# Mutating an antibody against a lipocalin-like protein

The target is a lipocalin-like domain-containing protein from Flavobacteriaceae, possibly just one domain of it. The binding site spans several strands and neighboring loops, mixing hydrophobic and polar side chains.

Target sequence: MKKLLLLLTISLTMSCNDSKYAEAIVGEWECVSWIDTASSKEKCNNNAYFSFKKDMTYTSKVGAQETNGIYKIVDGVLYSTPKDKLEIAVEINTLNADTLSFTMSRSGNEEILTLIKKK

Starting antibody variable domains: VH: QVQLQQSGAELVKPGASVKISCKASGVDLSTDSINWVKQRPGKGLEWIGQIHLGDLDTNYNGKFKGKATLTADKSSSTAYMQLSSLSSEDSAVYFCARSYNDIFMSVIDYWGQGTSVTVSS VL: DIQMTQTTSSLSASLGDRVTISCRASQDVRSFLNWYQQKPDGTVKLLIYYAKLLMSGVPSRFSGSGSGTDYSLTISNLEQEDIATYFCQQGYGRTLTFGGGTKLEIK

This is the structural model for those sequences.
């Protein structure tokens, strides 16, 4: 009874867009473009890799730094909580079967990170 | 348990220079940045610039270029701000503040206690 | 530079009240918007980041809302310790900028 009521409550509060994003983000993603918009400097040659799992966990590798944690998607925003760190957020620009892109502000610098799904 | 300890109050003459220190503990020297912020009475808060502790790269508010110089010493975990050619408009409280830097976003989350600089003619 | 405007410079309220402090950006800051509290002794603390994320240790009576150019900080059930000046700050533009502050007093 309690587990059924909890599942029903969760189902009633989820939006169609959030569910679609949650399904589409699952998989492995590799950097194809990473632009600092002010300088137009391309940063993707330093390899950025993300793996989002169906159980709402993720891993990432950016350069030598590896991160793992949990994530959720609400209203087109990816919220991630790296283990033992602050919850952080990033706007999803594009998410479809092949492409995932984010608009970021890193230390006051706007950057656009575009990833492609790994086969 | 991030802590930022700033050097003490400064009383200086116009035209001189002053250097303020900010000793950081509990920070990540490879990823974190130290910001500097000016507060004059009744003027609110002005961002001066930041220094990345990992590579010592700096970014300045254009208003403070030529006025402020940001440096850091990794071995002592200490950031510095030098203010040059002091005038009465430089009398203020100056804060250092840590940026937590993640791949997706940066957050200025912890602040030092502030350092009062008084420029007297 | 992105201008941050807090049109209310001073606000007076009673204990237990709900107050809302507004902040407007001169352009879309894409929710890279933080709220800081400066106590009368000068100490500064982060309350809210990314428009609505609550910093650890901050009471749940503080909340943030808004998007685009318009943002708000709400304090429910106002307490004596909430006497402070509140600043918004945008972190989207290359030059980080603060609002002018809203001084909250309890009558």
């Amino acid at each position: 009874m309690k587990k059924l009521l909890l599942l029903l409550t969760i189902s009633l509060t989820m939006s169609c867009n959030d569910s679609k994003y949650a399904e589409a983000i699952v998989g492995e993603w590799e950097c194809v473009s990473w632009i600092d918009t002010a300088s137009s400097k391309e940063k993707c040659n330093n390899n950025a890799y993300f793996s989002f799992k169906k159980d709402m966990t993720y891993t990432s590798k950016v350069g030598a730094q590896e991160t793992n944690g949990i994530y959720k998607i609400v209203d087109g925003v990816l919220y991630s909580t790296p283990k033992d760190k602050l919850e952080i957020a990033v706007e999803i620009n594009t998410l479809n079967a092949d492409t995932l892109s984010f608009t970021m502000s890193r230390s006051g610098n706007e950057e656009i990170l575009t990833l492609i799904k790994k086969k | 348990q991030v802590q930022l300890q700033q050097s003490g109050a400064e009383l200086v003459k116009p035209g001189a220079s002053v250097k303020i220190s900010c000793k950081a503990s509990g920070v990540d020297l490879s990823t974190d940045s130290i910001n500097w912020v000016k507060q004059r009475p009744g003027k609110g808060l002005e961002w001066i610039g930041q220094i990345h502790l990992g590579d010592l790269d700096t970014n300045y508010n254009g208003k403070f270029k030529g006025k402020a110089t940001l440096t850091a010493d990794k071995s002592s975990s200490t950031a510095y701000m030098q203010l040059s050619s002091l005038s009465s408009e430089d009398s203020a409280v100056y804060f250092c503040a840590r940026s937590y830097n993640d791949i997706f976003m940066s957050v200025i989350d912890y602040w030092g206690q502030g350092t009062s600089v008084t420029v007297s003619s | 530079d992105i201008q941050m405007t807090q049109t209310t410079s001073s606000l007076s309220a009673s204990l237990g009240d709900r107050v809302t402090i507004s902040c407007r950006a001169s352009q879309d800051v894409r929710s890279f918007l933080n709220w800081y509290q400066q106590k009368p002794d000068g100490t500064v603390k982060l309350l809210i980041y990314y428009a609505k994320l609550l910093m650890s240790g901050v009471p749940s009576r503080f909340s943030g809302s808004g998007s685009g150019t318009d943002y708000s900080l709400t304090i429910s059930n106002l307490e004596q310790e909430d006497i402070a000046t509140y600043f918004c700050q945008q972190g989207y533009g290359r030059t980080l900028t603060f609002g002018g502050g809203t001084k909250l007093e309890i009558k």

Numbering runs sequentially along each chain. All structures and binding changes here are computed, not measured. Each variant is built on the best design so far and compared with it.

## Heavy-chain Ser30Thr/Asn59His/Phe104Asn, light-chain Phe32Leu

Q: Heavy-chain Ser30 and Asn59 graze target Gln65 and Asn109, respectively. Heavy-chain Phe104, in CDR-H3, nestles among target Phe50, Leu78, Ile88, Val90, Phe102 and Met104, while light-chain Phe32 meets target Ser105. What happens when all four change?

A: Computed binding goes down sharply, and no reliable bound arrangement emerges. A small polar asparagine in that hydrophobic pocket is the likeliest cause, though it is not tested alone.

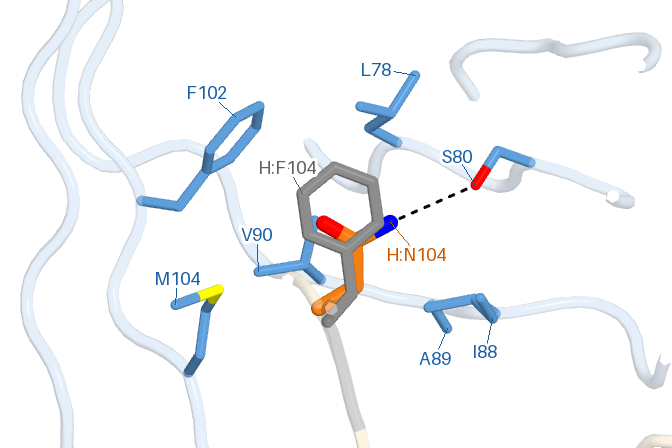
Heavy-chain Phe104Asn near target Leu78, Ile88, Val90, Phe102 and Met104, with the old side chain gray, the new one orange and target residues blue. Each close-up shows one of several predicted models, with close polar atoms joined by dashes; some don't hold up in repeat predictions, and the text doesn't count them.

## Light-chain Phe32His

Q: The CDR-L1 phenylalanine rests against target Ser105. How does a smaller, more polar ring fare?

A: It is predicted to strengthen binding and is carried forward. Histidine keeps the contact, and light-chain Gly91 gains a backbone hydrogen bond with target Gly108, although light-chain Arg30 and Arg94 lose contacts. A polar ring may better suit the serine's surroundings.

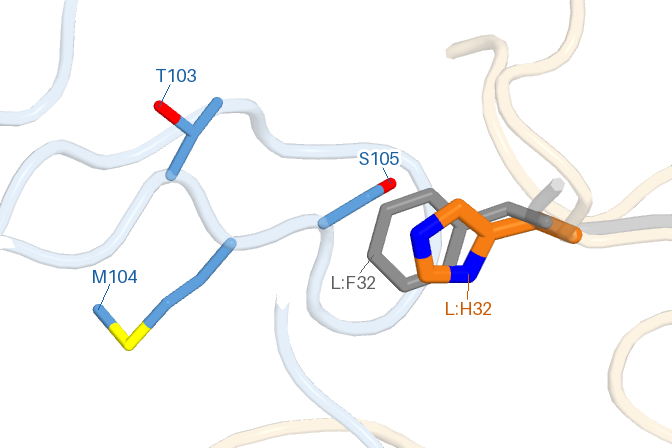
Light-chain Phe32His beside target Thr103, Met104 and Ser105.

## Light-chain Tyr50Ile/Tyr92Ile/Gly93Gln/Arg94Ser

Q: Light-chain Tyr50, in CDR-L2, covers target Val77, Tyr79 and Ala89. In CDR-L3, Tyr92 hydrogen-bonds to target Ser105 and Glu110, Gly93 skims target Gly108, and Arg94 bonds to it through the backbone. Does replacing them help?

A: The set is computed to be strongly unfavorable. Light-chain Ile50 hardly reaches target Ala89, and Ile92 loses the Glu110 bond, while positions 93 and 94 keep their contacts. Isoleucine probably cannot replace either tyrosine's broad ring and reach.

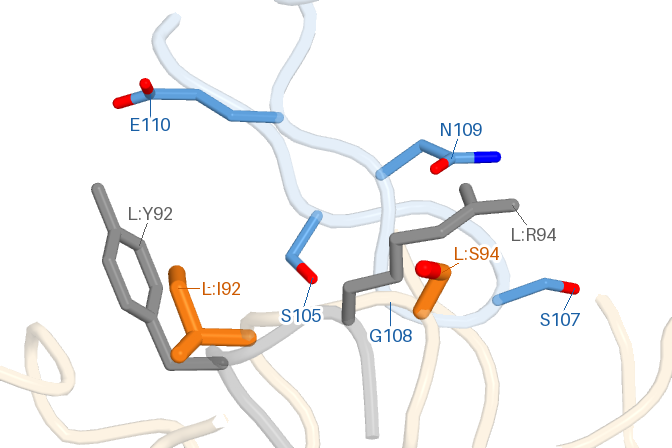
Light-chain Tyr92Ile/Arg94Ser near target Ser105, Gly108, Asn109 and Glu110.

## Heavy-chain Asp102His, light-chain Leu53Ile/Met55Phe/Gly91Asp

Q: Heavy-chain Asp102 lies against target Ile88. In CDR-L2, light-chain Leu53 and Met55 touch target Tyr79 and Leu86, respectively, while Gly91 makes backbone hydrogen bonds to target Ser105 and Gly108. Which way does the prediction move?

A: Computed binding goes up, and all four mutations are kept. Heavy-chain His102 and light-chain Phe55 retain their partners, Ile53 adds target Glu87, and Asp91 keeps only the Gly108 bond. Light-chain Leu96 now meets target Ser107, though other hydrogen bonds disappear. Removing a charge beside target Ile88 or placing a ring against Leu86 may help, but neither is isolated.

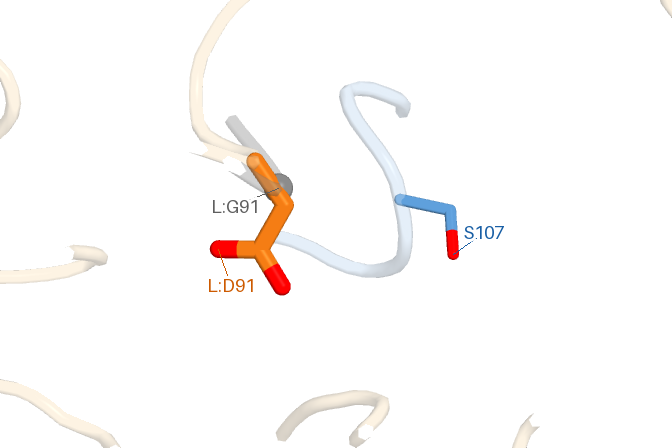
Light-chain Gly91Asp beside target Ser107.

## Heavy-chain His102Asp/Met105Trp, light-chain Phe55Met/Asp91Leu

Q: Heavy-chain His102 touches target Ile88, and Met105 spans Ile88 and Ala89. Light-chain Phe55 meets target Leu86, and Asp91 bonds to Gly108. What follows from two reversions plus tryptophan and leucine?

A: Together they are predicted to weaken binding greatly. Heavy-chain Trp105 adds a hydrogen bond to the target's Ala89 backbone, but light-chain Leu91 loses its bond and heavy-chain Phe104 loses target Leu78. The bulky tryptophan may disturb its neighbor, although the reversions could also contribute.

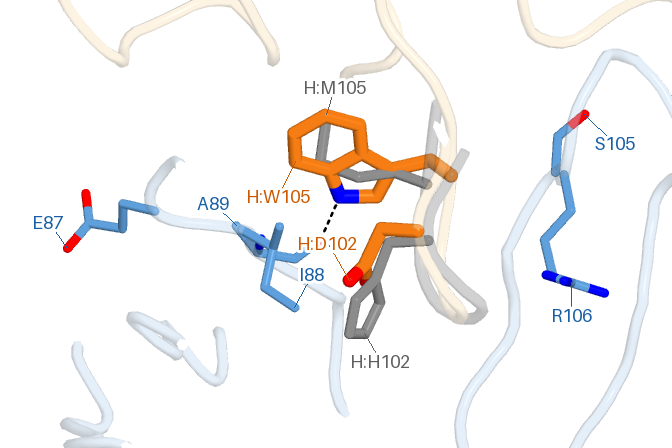
Heavy-chain His102Asp/Met105Trp near target Glu87, Ile88, Ala89 and Arg106.

## Heavy-chain Ile103Thr

Q: This CDR-H3 isoleucine contacts target Trp34, Val62 and Met104, and its backbone hydrogen-bonds to Arg106. What does a smaller, polar side chain do?

A: Computed binding hardly changes, so isoleucine stays. Threonine gives up target Val62 and Met104 but keeps Trp34 and the backbone bond, which may be the more important contacts.

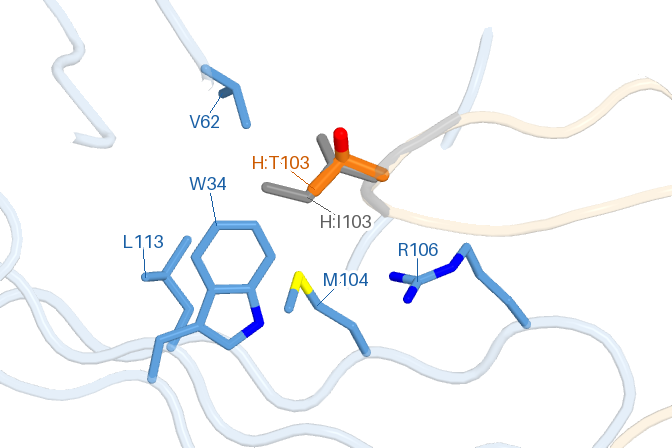
Heavy-chain Ile103Thr near target Trp34, Val62, Met104 and Arg106.

## Heavy-chain Ser99Gly/Phe104Gln/Ser106Thr, light-chain Phe55Trp

Q: Heavy-chain Ser99 has no lasting target contact, Phe104 fills the hydrophobic pocket, and Ser106 leans on target Arg106. Light-chain Phe55 touches target Leu86. How does this combination fare?

A: Computed binding goes down steeply. Heavy-chain Gln104 loses target Phe50, Leu78 and Phe102, while Thr106 gains a hydrogen bond to the target's Ser107 backbone and light-chain Trp55 keeps its contact. The added bond probably cannot repay a poorly filled pocket.

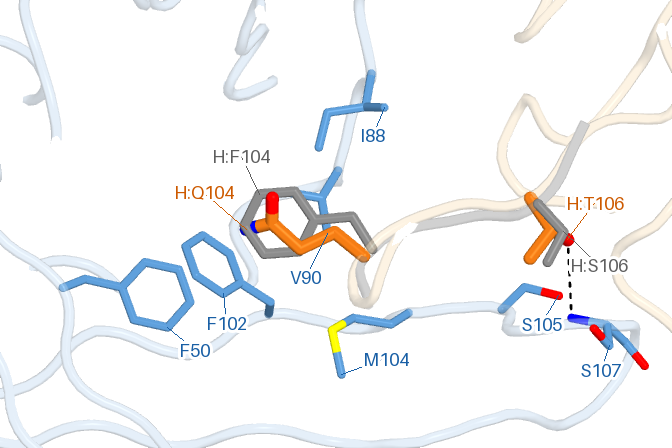
Heavy-chain Phe104Gln/Ser106Thr near target Phe50, Ile88, Val90, Phe102 and Ser107.

## Light-chain Ile53Leu

Q: Isoleucine here touches target Tyr79 and Glu87. Does restoring the original leucine matter?

A: Predicted binding is about the same, and isoleucine remains. Leucine keeps only target Tyr79, suggesting that the Glu87 contact contributes little.

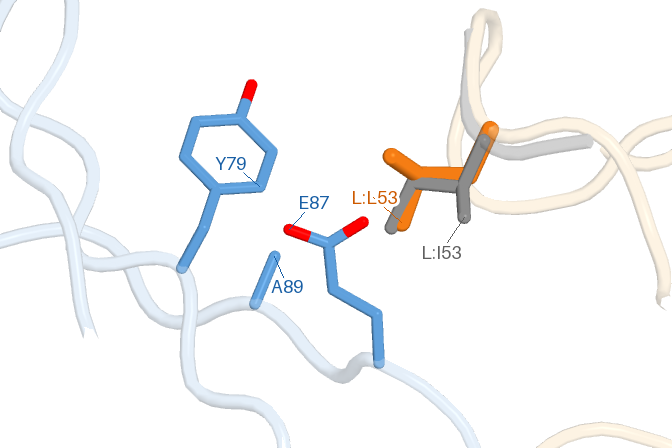
Light-chain Ile53Leu near target Tyr79, Glu87 and Ala89.

## Heavy-chain His102Tyr

Q: The histidine sits against target Ile88. What comes of a larger ring with a hydroxyl?

A: The mutation is computed to be unfavorable and is dropped. Tyrosine keeps target Ile88, adds Pro82 and Lys85, and gains hydrogen bonds to Thr67 and Arg106. Light-chain Leu96 loses target Ser107, but the contacts do not readily explain the decline.

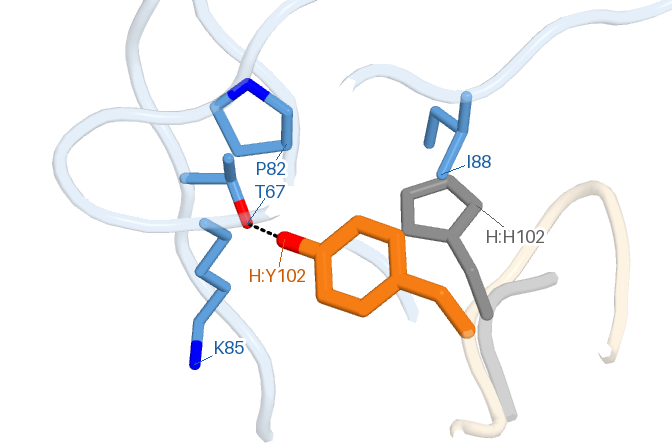
Heavy-chain His102Tyr near target Thr67, Pro82, Lys85 and Ile88.

## Heavy-chain Tyr100Ala, light-chain Tyr49Asn/Gly93Pro/Leu96Phe

Q: Heavy-chain Tyr100, in CDR-H3, covers target Lys85, Leu86 and Ile88. Light-chain Tyr49, a framework residue, presses against target Glu87 and hydrogen-bonds to its backbone. Light-chain Gly93 and Leu96 lie by target Ser107. What do the replacements bring?

A: They are predicted to weaken binding substantially. Heavy-chain Ala100 no longer holds the target, and light-chain Asn49 only brushes it. Light-chain Pro93 gains a backbone bond with target Glu110 and Phe96 adds Gly108, but losing both tyrosines from one loop likely outweighs this.

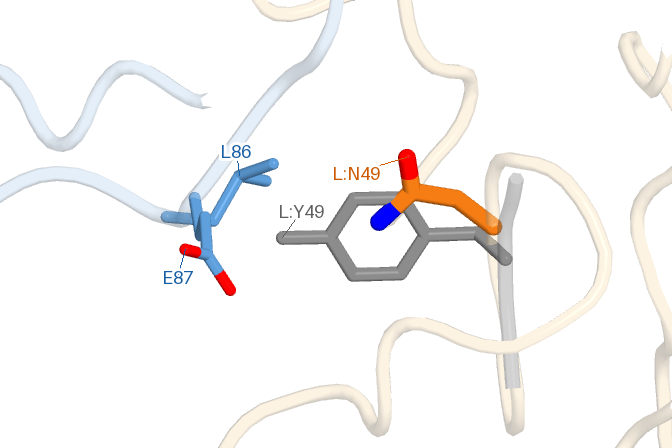
Light-chain Tyr49Asn beside target Leu86 and Glu87.

## Light-chain Asp91Gln

Q: This aspartate bonds to target Gly108 backbone to backbone. What if it becomes a neutral amide?

A: Computed binding holds roughly level, and aspartate is retained. Glutamine loses the bond and merely grazes the loop, so neither bond nor charge appears essential.

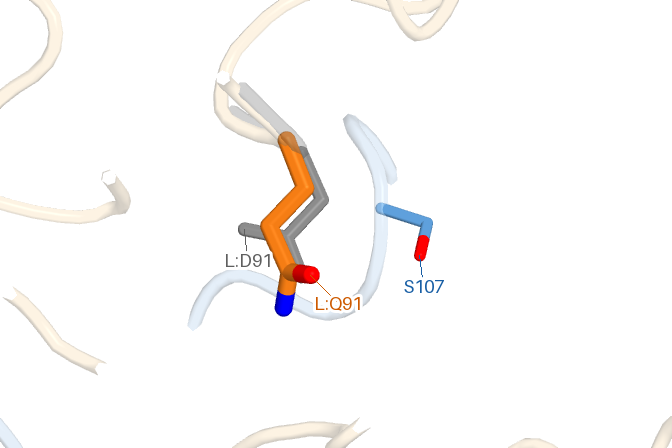
Light-chain Asp91Gln beside target Ser107.

## Light-chain Asp91Glu

Q: Starting from the same aspartate and its bond to target Gly108, what does a longer acid do?

A: The change is computed to be about neutral and is not adopted. Glutamate preserves the backbone bond. This position seems to accept polar side chains of differing lengths.

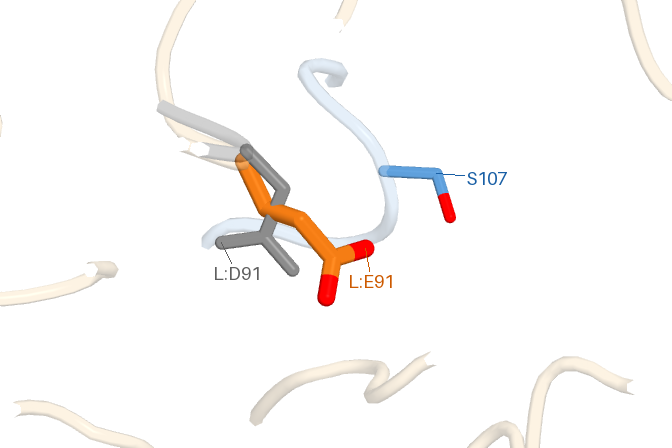
Light-chain Asp91Glu beside target Ser107.

## Heavy-chain Thr31Ile/Tyr100Gly, light-chain Ile53Val/Gly93Thr

Q: Heavy-chain Thr31, in CDR-H1, grazes target Gln65, while Tyr100 covers Lys85, Leu86 and Ile88. Light-chain Ile53 meets target Tyr79 and Glu87, and Gly93 skims Ser107 and Gly108. What is the combined effect?

A: Computed binding goes down a long way. Heavy-chain Ile31 and Gly100 have no steady partners, light-chain Val53 loses target Tyr79, and Thr93 stays peripheral. The missing heavy-chain tyrosine is again a suspect, and glycine may also loosen CDR-H3.

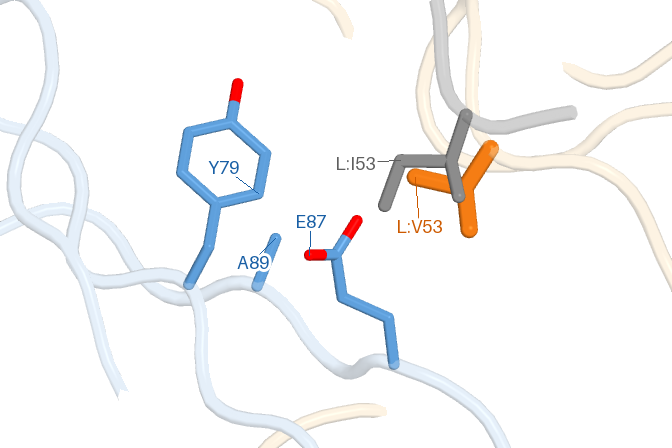
Light-chain Ile53Val near target Tyr79, Glu87 and Ala89.

## Heavy-chain Leu29Phe

Q: This CDR-H1 leucine has no persistent contact with the target. Does a ring make a difference?

A: Predicted binding is essentially unchanged, and leucine stays. Phenylalanine does not engage the target either, which likely explains the indifference.

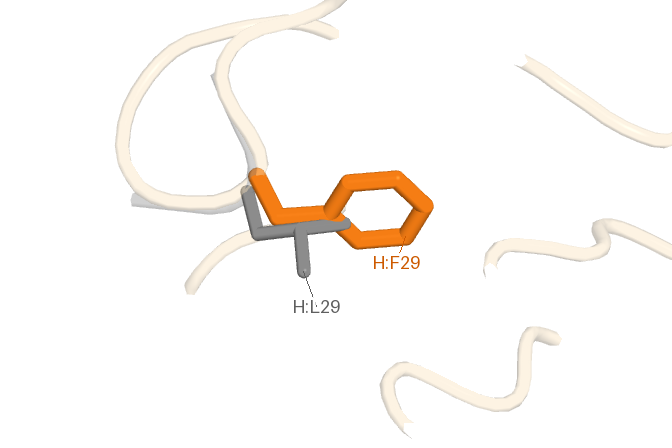
Heavy-chain Leu29Phe, with no target residue close enough to draw.

## Heavy-chain Phe104Leu, light-chain Arg30Glu/Tyr49Trp/Tyr92Ile

Q: Heavy-chain Phe104 occupies the pocket. Light-chain Arg30, in CDR-L1, forms a salt bridge with target Glu91, Tyr49 holds target Glu87, and Tyr92 now only skirts the loop around target Gly108. How do these swaps fare?

A: They are computed to be highly unfavorable, with no dependable placement of the antibody. Leucine may underfill the pocket, and light-chain Glu30 would face a like charge, but the causes cannot be separated.

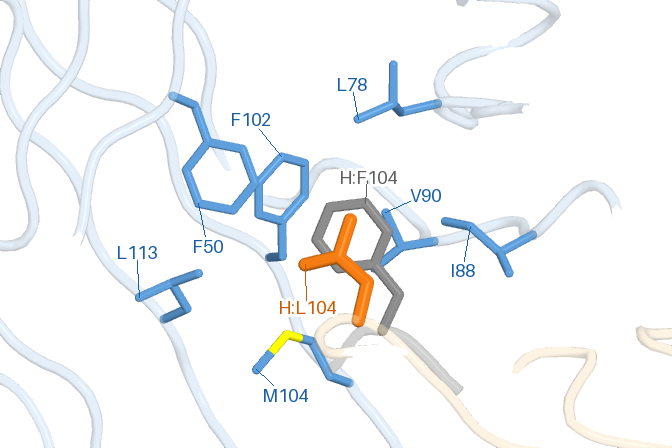
Heavy-chain Phe104Leu near target Phe50, Leu78, Ile88, Val90, Phe102 and Met104.

## Heavy-chain His102Trp/Ser106Gln, light-chain Tyr49Leu/Tyr92Ile

Q: Heavy-chain His102 and Ser106 touch target Ile88 and Arg106, respectively. Light-chain Tyr49 bonds to target Glu87, and Tyr92 lightly meets Ser105, Gly108 and Glu110. What results from enlarging the first pair and shrinking the second?

A: The variant is predicted to weaken binding markedly. Heavy-chain Trp102 adds target Leu86, and Gln106 gains backbone bonding with Ser107. Light-chain Leu49 trades target Glu87 for Leu86, and Ile92 loses Glu110. The lost light-chain Tyr49 hydrogen bond and crowding in CDR-H3 are both plausible costs.

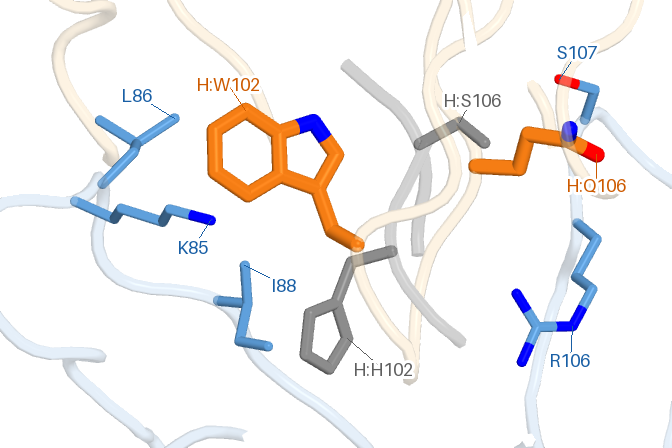
Heavy-chain His102Trp/Ser106Gln near target Leu86, Ile88, Arg106 and Ser107.

## Heavy-chain Thr31Ser/Ser99His/Ile103Arg, light-chain Tyr49Leu

Q: Heavy-chain Thr31 brushes target Gln65, Ser99 has no steady partner, and Ile103 contacts target Trp34, Val62, Met104 and Arg106. Light-chain Tyr49 holds target Glu87. Where do these mutations lead?

A: Computed binding goes down heavily. Heavy-chain Arg103 brings positive charge near target Lys43 and Arg106 and loses the backbone bond, while Phe104 slips from target Leu78 and Phe102. Light-chain Leu49 again loses target Glu87. Repulsion probably compounds these losses.

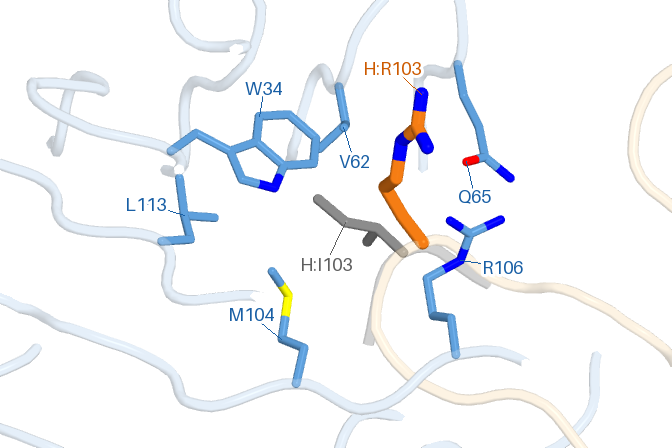
Heavy-chain Ile103Arg near target Trp34, Val62, Met104 and Arg106.

## The resulting design

The best design overall carries heavy-chain Asp102His and light-chain Phe32His/Leu53Ile/Met55Phe/Gly91Asp. Its interface is confidently modelled, and its predicted binding is far stronger than the starting antibody's.

Final sequences: VH: QVQLQQSGAELVKPGASVKISCKASGVDLSTDSINWVKQRPGKGLEWIGQIHLGDLDTNYNGKFKGKATLTADKSSSTAYMQLSSLSSEDSAVYFCARSYNHIFMSVIDYWGQGTSVTVSS VL: DIQMTQTTSSLSASLGDRVTISCRASQDVRSHLNWYQQKPDGTVKLLIYYAKILFSGVPSRFSGSGSGTDYSLTISNLEQEDIATYFCQQDYGRTLTFGGGTKLEIK

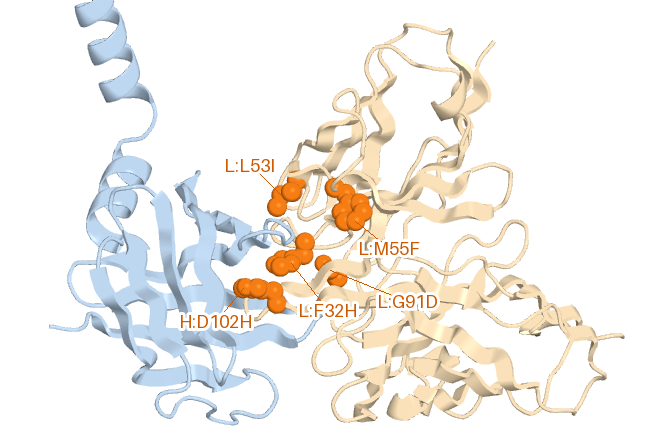
The final complex, with the target pale blue, the antibody pale orange and side chains that differ from the start as orange spheres.

## What this target wants from a binder

The predictions favor phenylalanine at heavy-chain 104, filling the target's hydrophobic pocket, with heavy-chain Met105 alongside. They also favor tyrosines at heavy-chain 100 and light-chain 49 and 50, covering the target from Lys85 to Ala89, and light-chain Arg30 opposite target Glu91. These preferences are inferred from contacts and combined mutations.

Single mutations give firmer guidance: histidine is favored over phenylalanine at light-chain 32 and over tyrosine at heavy-chain 102. Heavy-chain 103 accepts isoleucine or threonine, light-chain 53 isoleucine or leucine, and light-chain 91 aspartate, glutamate or glutamine.

The predictions argue against smaller or polar residues in the pocket, removal of the interface tyrosines, positive charge near target Lys43 and Arg106, and extra bulk at heavy-chain 102, even when it adds contacts.